# Fitting a minibinder to an RNA polymerase sigma subunit

How do you bind a surface that is both greasy and charged? This site on RNA polymerase subunit sigma from Myxococcota is mostly helical, with aromatic and aliphatic side chains lying among many arginines. Nonpolar groups gain from leaving water, while charged groups pay for it unless they find a partner.

The target sequence, possibly one domain of the protein: MPTTTAATAPARSPRTLVAHDQRSLERGLVELVPELRGRAYRLCGDPTTADDVVQDTVERALKFAKQYERGTNLRAWVYQILFSVFITRYRRSRRDRNALRALAADPCAWTMPERFTAPDASVSLTTRTQVTLDALPETFRSVLKLVDLDELTYREAATELGVPVGTVMSRLHRGRKLLASQLHEAA

The starting minibinder, 66 residues long: DDDDDDDFFDDDDRDDLSLFSAAASAFDLLLNGNNEKAIAQLRKPFKNDEDSDIFIELLIDFVEDL

The predicted pose of the binder on its target:
């Protein structure tokens, strides 16, 4: 499967997880499960589907453990598997939704429960954070508000904004970086 | 499970295997800084760029968060 040579892992990763044997690989997988679940839930919008994606990811990682190059970035290797599992399942889910088109659109099949999304919306933002958010360009402010504050899935936000999901994701990525950057400067 | 996508997309089941492989390849290429090759790999199993653009943006987010 992946022969990721993450031994030269990007300096951008704040935490590199490595495994040198089967036991440490299994421990690393267990340590990754909570973040895998969080990531999967943001993508899938449904906790049952997200759990299936995580389970499939862990099973594949164990099945293909010999392809993991020992001592390299385990997180990167496992995330590669997660991404591949999700993309394949998304393709199948799209086919299933198309088959049910005569019944209804699939507005909520990927809706994520609120506890697995961005920070708890009930937690009030600091005044500084709110002012900084309000100063961002509308394109970034709108997606941050929908996804990180209102806890919409990427797909729901895309529908609300009338843009492709990929556009929502790139705007979130850039918006989060810009917000963090301006919060540093405003300090 | 029925293969109901024959009316919509030919060979979608065969594309699932191709998609998994393309995704893994694209991920590795992007980690190694080969952005254009990664994008080209991920576009291969899709019939149009709009479908693949979604996964390209997802891939970039995944790699930048690692």

All structures and binding outcomes here are computed predictions, and none has been tested at the bench. Each variant is built from the current lead and compared with it. The first lead is the starting design, which has no reliable placement on the target.

## The binder's helices

Problem: Could F27->W with D51->N tighten the binder's grip? Neither residue has a known target partner yet.

Solution: No, predicted binding falls. The binder still finds no definite position, so there are no contacts to explain why.

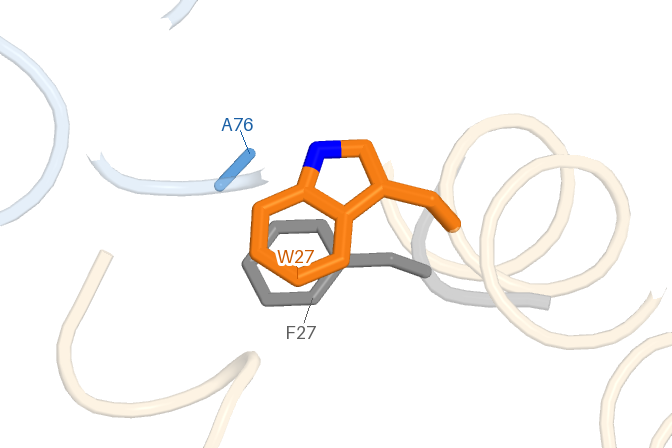
F27->W near target A76, with the old binder laid onto the new pose (old side chain gray, new one orange, target residues blue). Each close-up shows one of several predicted models, with close polar atoms joined by dashes; the text goes by what most predictions agree on, which may be fewer bonds.

Problem: How do F20->Y and L42->E, in the still unplaced helices 1 and 2, affect the favourability of binding?

Solution: It is predicted to go down, and placement stays uncertain. Charging a leucine position might disturb the binder's core, but the two effects cannot be separated.

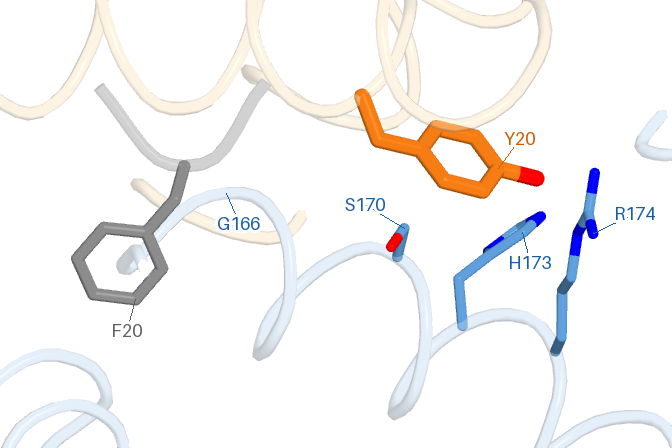
F20->Y near target G166, S170, H173 and R174, with the old binder laid onto the new pose.

Problem: True or false: F62->P, at a helix 3 position with no established contacts, strengthens binding.

Solution: False; modelled binding gets weaker, again without a clear pose. Proline lacks the backbone NH that helices use for hydrogen bonding, so it may distort helix 3.

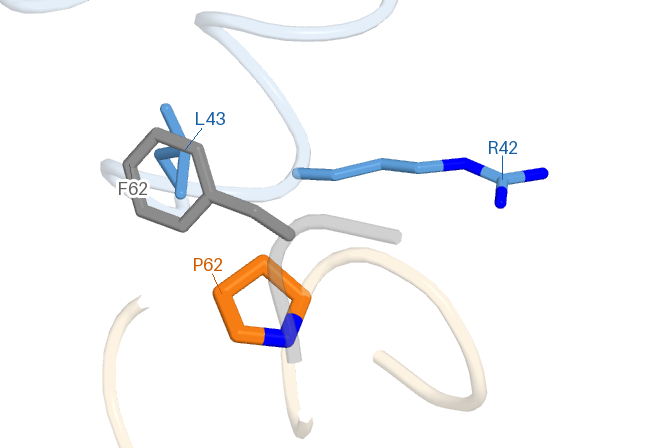
F62->P near target R42 and L43, with the old binder laid onto the new pose.

Problem: True or false: F27->P, replacing a helix 1 ring with no assigned partner, would boost affinity.

Solution: False; predicted affinity goes down. The binder remains unplaced, and either helix strain or the missing ring could be responsible.

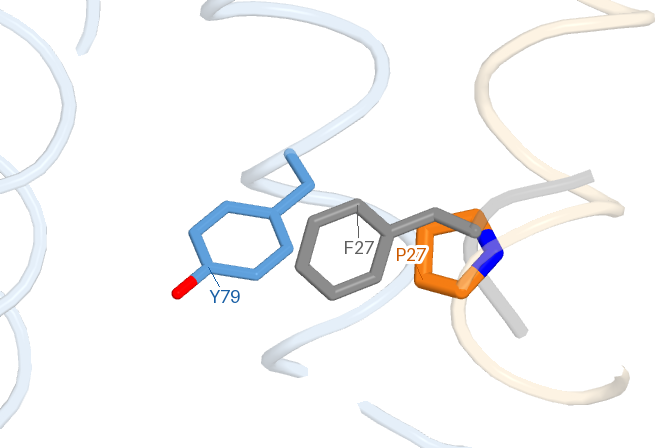
F27->P near target Y79, with the old binder laid onto the new pose.

Problem: What verdict would you give L31->Y? This leucine lies a turn further along helix 1, its contacts also unknown.

Solution: Favourable; predicted binding rises sharply, and this variant becomes the current lead. The binder now docks, with its Y31 resting against target A9 and A76 and hydrogen bonding to target N73. Tyrosine probably suits this spot because it can both cover small nonpolar side chains and engage a polar neighbour.

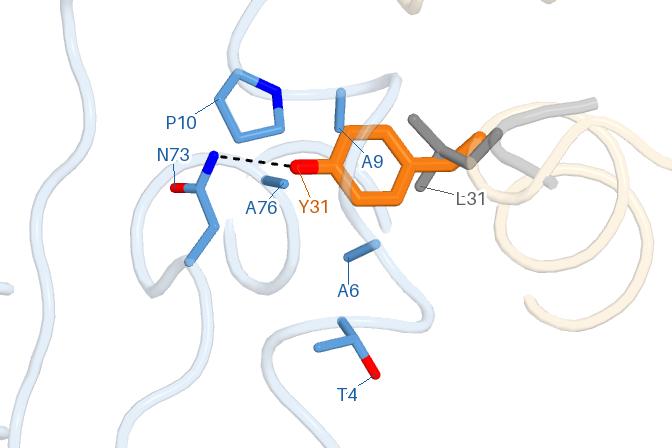
L31->Y among target A6, A9, N73 and A76.

## The aromatic face

Problem: Binder F55, in helix 3, lies against target I87 and Y90. Could F55->W improve the hold?

Solution: No, it likely reduces binding severely, and the model loses its defined pose. The larger indole may not fit the space that phenylalanine occupies.

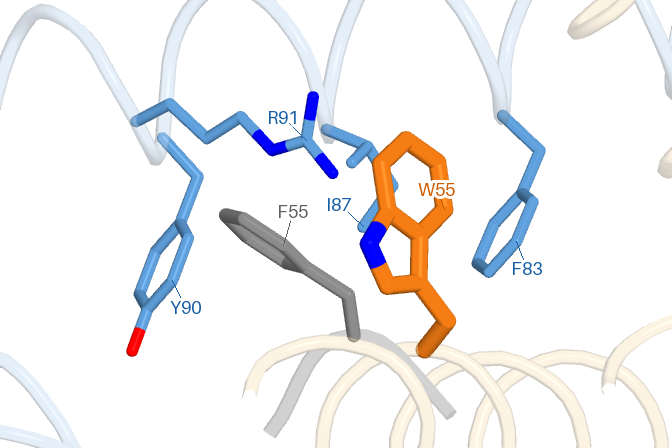
F55->W beside target F83, I87, Y90 and R91.

Problem: Binder F20 touches target R60, F64, I81, S84 and V85, while binder L58, in helix 3, meets target F83 and F86. How do F20->Y and L58->K affect the thermodynamics of binding?

Solution: Computed binding becomes more favourable, and both mutations join the current lead. In a shifted pose, binder Y20 contacts target R60 and S84, and binder K58 lies along target L43, hydrogen bonding to its backbone. Binder A23, L30 and F46 pick up target I87, F83 and Y90 respectively, while binder L66 leaves target R75 and A76. The new seating may explain the gain, though this variant cannot assign it to either mutation.

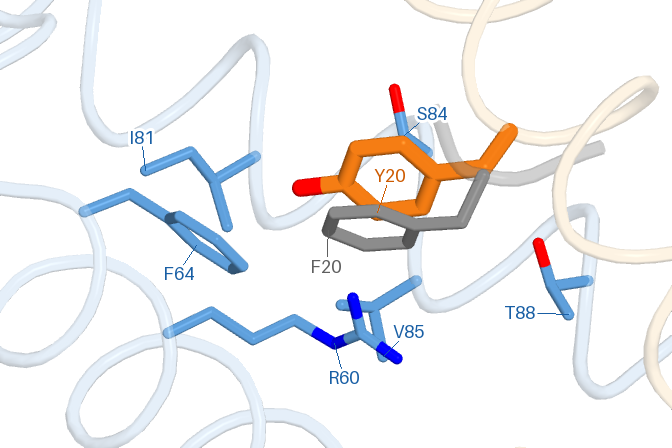
F20->Y beside target R60, F64, I81, S84, V85 and T88.

Problem: Binder F27 nestles against target Y79, Q80 and F83. The binder's terminal L66 touches target R39 and Y79, with a backbone hydrogen bond to target R15. True or false: F27->Y with L66->Y strengthens binding.

Solution: False; predicted binding gets much weaker, and docking becomes unreliable. A buried hydroxyl at 27 or extra bulk at 66 could be the cause.

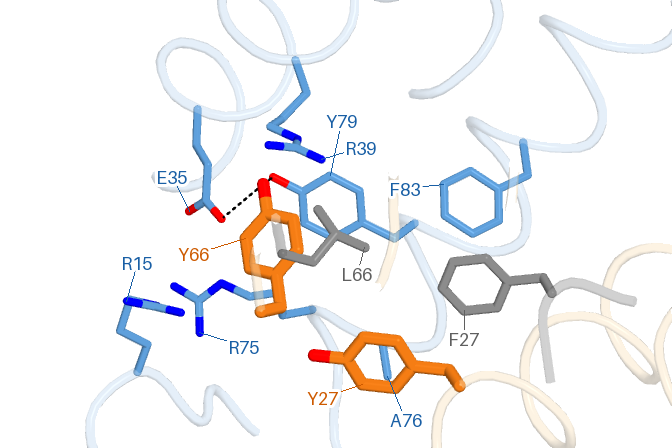
F27->Y and L66->Y near target R15, R39, Y79 and F83.

## The binder's second helix and the loop beyond

Problem: Binder E36, in helix 2, grazes target T167 and S170, and the binder's loop residue F46 covers target I87 and Y90. True or false: E36->H with F46->I would boost affinity.

Solution: False; expected affinity drops steeply, and no trustworthy pose remains. Isoleucine may be a poor substitute for a flat ring, although the lost negative charge could also matter.

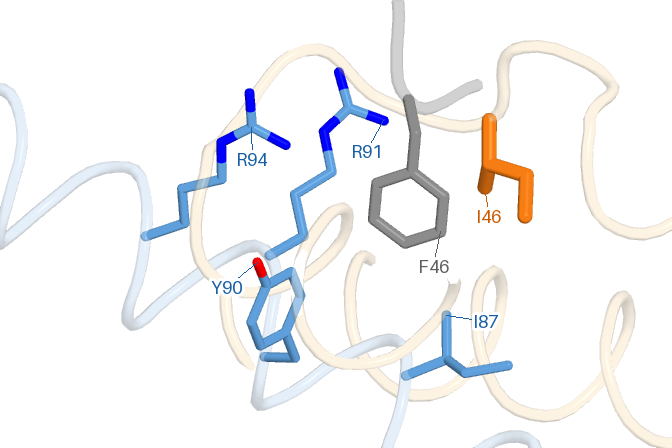
F46->I near target I87, Y90, R91 and R94, with the variant laid onto the earlier design's pose.

Problem: The binder's loop residue D49 forms a salt bridge with target R94, while its D51, in helix 3, brushes target Y90. What is your verdict on D49->S with D51->E?

Solution: Favourable; modelled binding goes up, and the current lead takes on both mutations. Binder E51 now pairs with target R94, leaving binder S49 in light contact with target R155. Target R91 gains a hydrogen bond to the backbone of binder D15 and a salt bridge to binder D16. Glutamate's longer reach may enable this arrangement, but serine could contribute too.

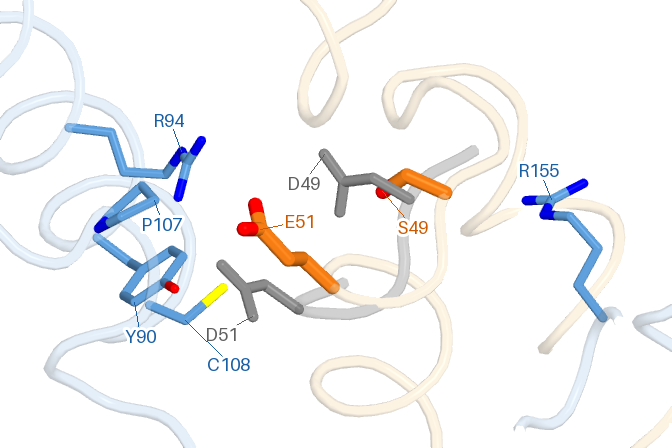
D49->S and D51->E near target Y90, R94 and R155.

Problem: Binder L19, in helix 1, sits against target I87, T88 and R91, and binder S49 skims target R155. Could L19->D with S49->E increase attraction to this arginine-rich surface?

Solution: No, binding is predicted to fall sharply. Binder D19 forms a salt bridge with target R91, but E49 finds no lasting partner. The pose moves: binder L42 reaches target F83, binder D15 and D16 lose target R91, and binder A23 loses target I87. The new ion pair apparently cannot repay these losses.

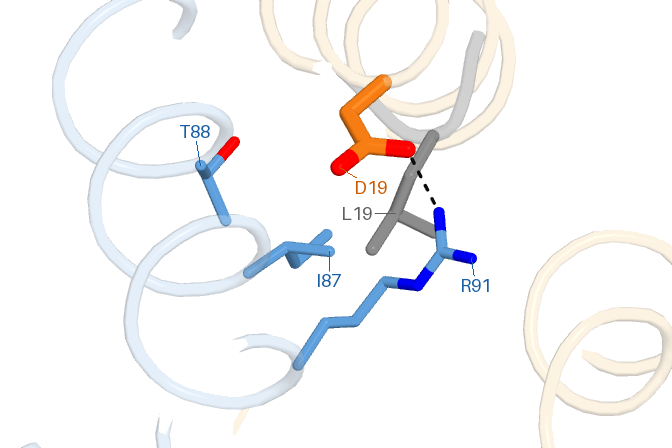
L19->D beside target I87, T88 and R91.

## Along the binder's first helix

Problem: Binder S21 has no persistent target contact. Binder A24 touches target Q80 and makes backbone hydrogen bonds to target Q80 and S84. How do S21->A and A24->G affect the favourability of binding?

Solution: It goes down a long way in the model. Binder G24 keeps only the bond to target S84. As the pose shifts, binder L30 loses target F83, and binder E36 and I39 lose target S170. Glycine can loosen a helix, but neither mutation can be blamed alone.

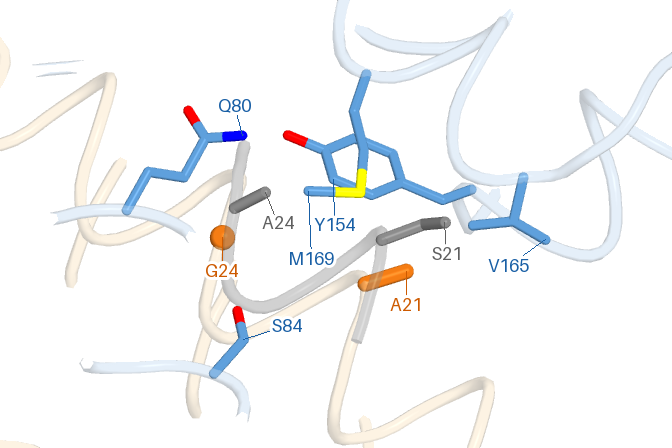
S21->A and A24->G with target Q80, S84, Y154, V165 and M169, the old binder laid onto the new pose.

Problem: Binder Y20 now contacts target R60, S84, V85 and T88. True or false: the reversal Y20->F strengthens binding.

Solution: False; computed binding gets far weaker. Binder F20 loses target T88 but keeps the other partners, adding a backbone hydrogen bond to target S84. The binder shifts, gaining contacts with target R94 and F86 while giving up others with R91, F83 and S170. This isolates the hydroxyl as valuable in the current lead. It shows no hydrogen bond to the target, so it may instead help seat the ring in partly polar surroundings.

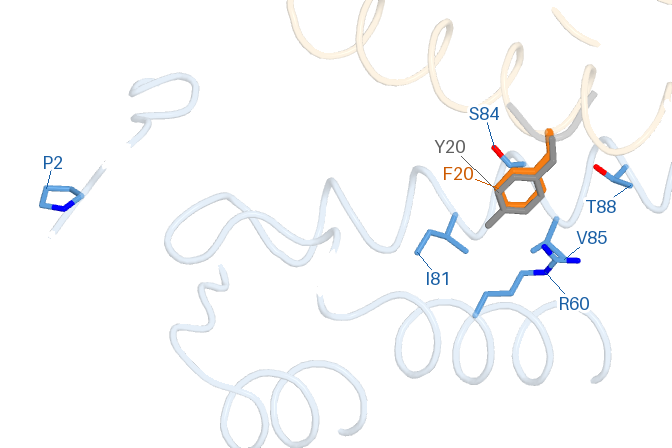
Y20->F beside target R60, I81, S84, V85 and T88.

Problem: True or false: L19->D alone, replacing the leucine against target I87, T88 and R91, would boost affinity.

Solution: False; predicted affinity goes down. Binder D19 touches and ion-pairs with target R91, but loses target I87 and T88. Binder D15 and D16 again release R91, and binder F62 loses target F83, though binder E51 gains a salt bridge to target R97. Aspartate seems to sacrifice nonpolar packing to compete for an arginine that already has partners. The steeper fall with S49->E included suggests that mutation adds its own penalty.

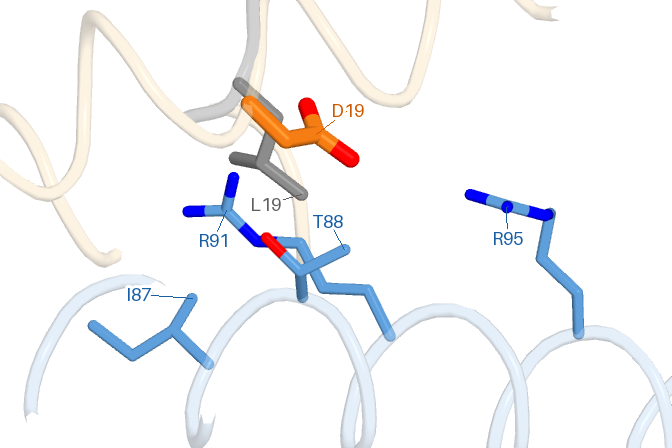
L19->D beside target I87, T88, R91 and R95.

## Around the target's C-terminal helices

Problem: Binder I39, in helix 2, rests on target G166 and S170, and binder I60, in helix 3, on target H173. What verdict would you give I39->Y with I60->L?

Solution: Unfavourable; predicted binding drops heavily, and the binder has no dependable placement. Tyrosine may be too large so near the target's backbone, though the reshaped side chain at 60 could share the blame.

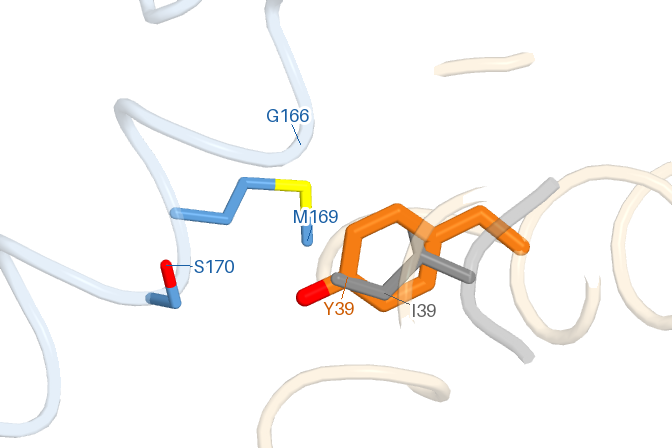
I39->Y beside target G166, M169 and S170.

Problem: Binder D28, in helix 1, only just reaches target A6 and Q80. Could D28->N, paired with I39->Y opposite target G166 and S170, tighten binding?

Solution: No, it likely weakens binding greatly. Binder Y39 makes no stable target contact, and the displaced binder loses packing on target S170 and L43 and a hydrogen bond to target H173. Both variants carrying Y39 fare badly, which suggests a poor fit without isolating it.

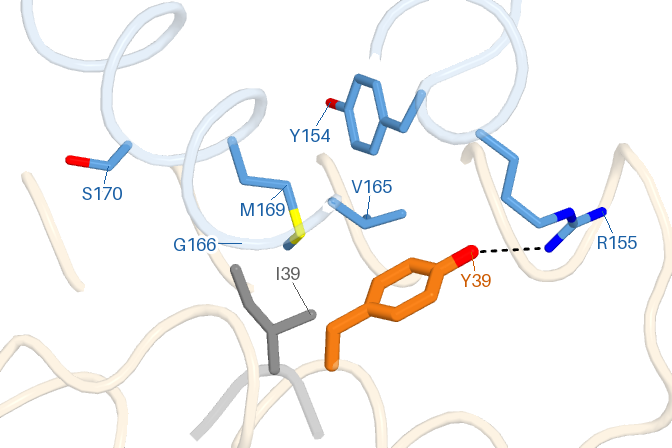
I39->Y among target Y154, R155, V165, G166, M169 and S170.

Problem: Binder A24 touches target Q80 and hydrogen bonds through its backbone to target Q80 and S84. Binder E50, in helix 3, grazes target T153 and R155. How do A24->G and E50->R affect the favourability of binding?

Solution: It is essentially unaffected in the prediction, so the current lead stays. Binder G24 keeps both backbone bonds, and binder R50 brushes target E151. Binder D61 gains packing on target H173 and a salt bridge to target K177, binder E36 trades target S170 for T167, and binder R43 no longer crowds the like charge of target R155. Glycine may be tolerable here, or these adjustments may offset its cost.

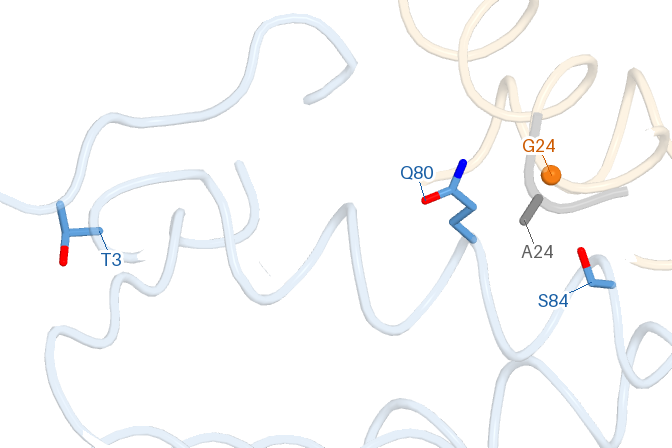
A24->G near target T3, Q80 and S84.

## The whole interface

The best design carries F20->Y, L31->Y, D49->S, D51->E and L58->K. It has a confidently modelled interface and is predicted to bind far better than the start.

Its sequence: DDDDDDDFFDDDDRDDLSLYSAAASAFDLLYNGNNEKAIAQLRKPFKNSEESDIFIEKLIDFVEDL

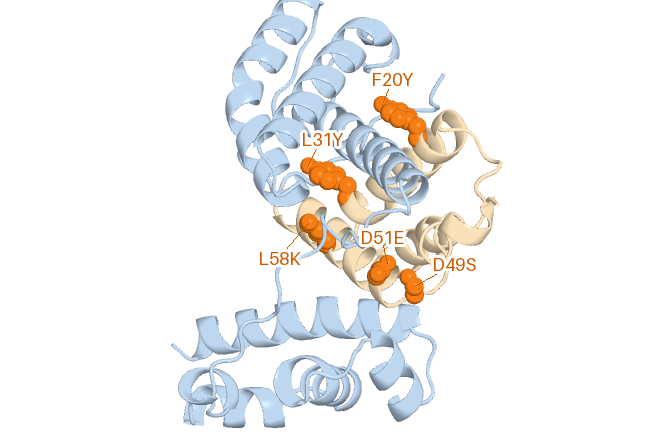
The final complex, with the target pale blue, the binder pale orange and side chains that differ from the start as orange spheres.

The predictions favour a nonpolar centre, with binder L19, A23, F27, F46, F55, L59 and F62 covering the target helix that bears Y79, F83, F86 and I87. Tyrosines at binder positions 20 and 31 have the clearest support, each isolated by a single mutation and each placed where nonpolar and polar target residues meet.

Around that centre, the models favour acidic side chains within reach of basic ones: binder D16 with target R91 and R92, binder E51 with target R94, and binder E57 and E64 with target R176 and K177. Binder K58 hydrogen bonds to the target backbone at L43, while binder I39 and I60 offer aliphatic surfaces to the target's G166 to H173 stretch.

The predictions argue against aspartate at binder position 19, phenylalanine at 20 and tryptophan at 55, and against proline at 27 or 62 in the starting design. Paired mutations cast less certain doubt on tyrosine at 39 and on replacing F27 or F46. Overall, they favour keeping the central packing snug and placing charges where they can find partners without disturbing it.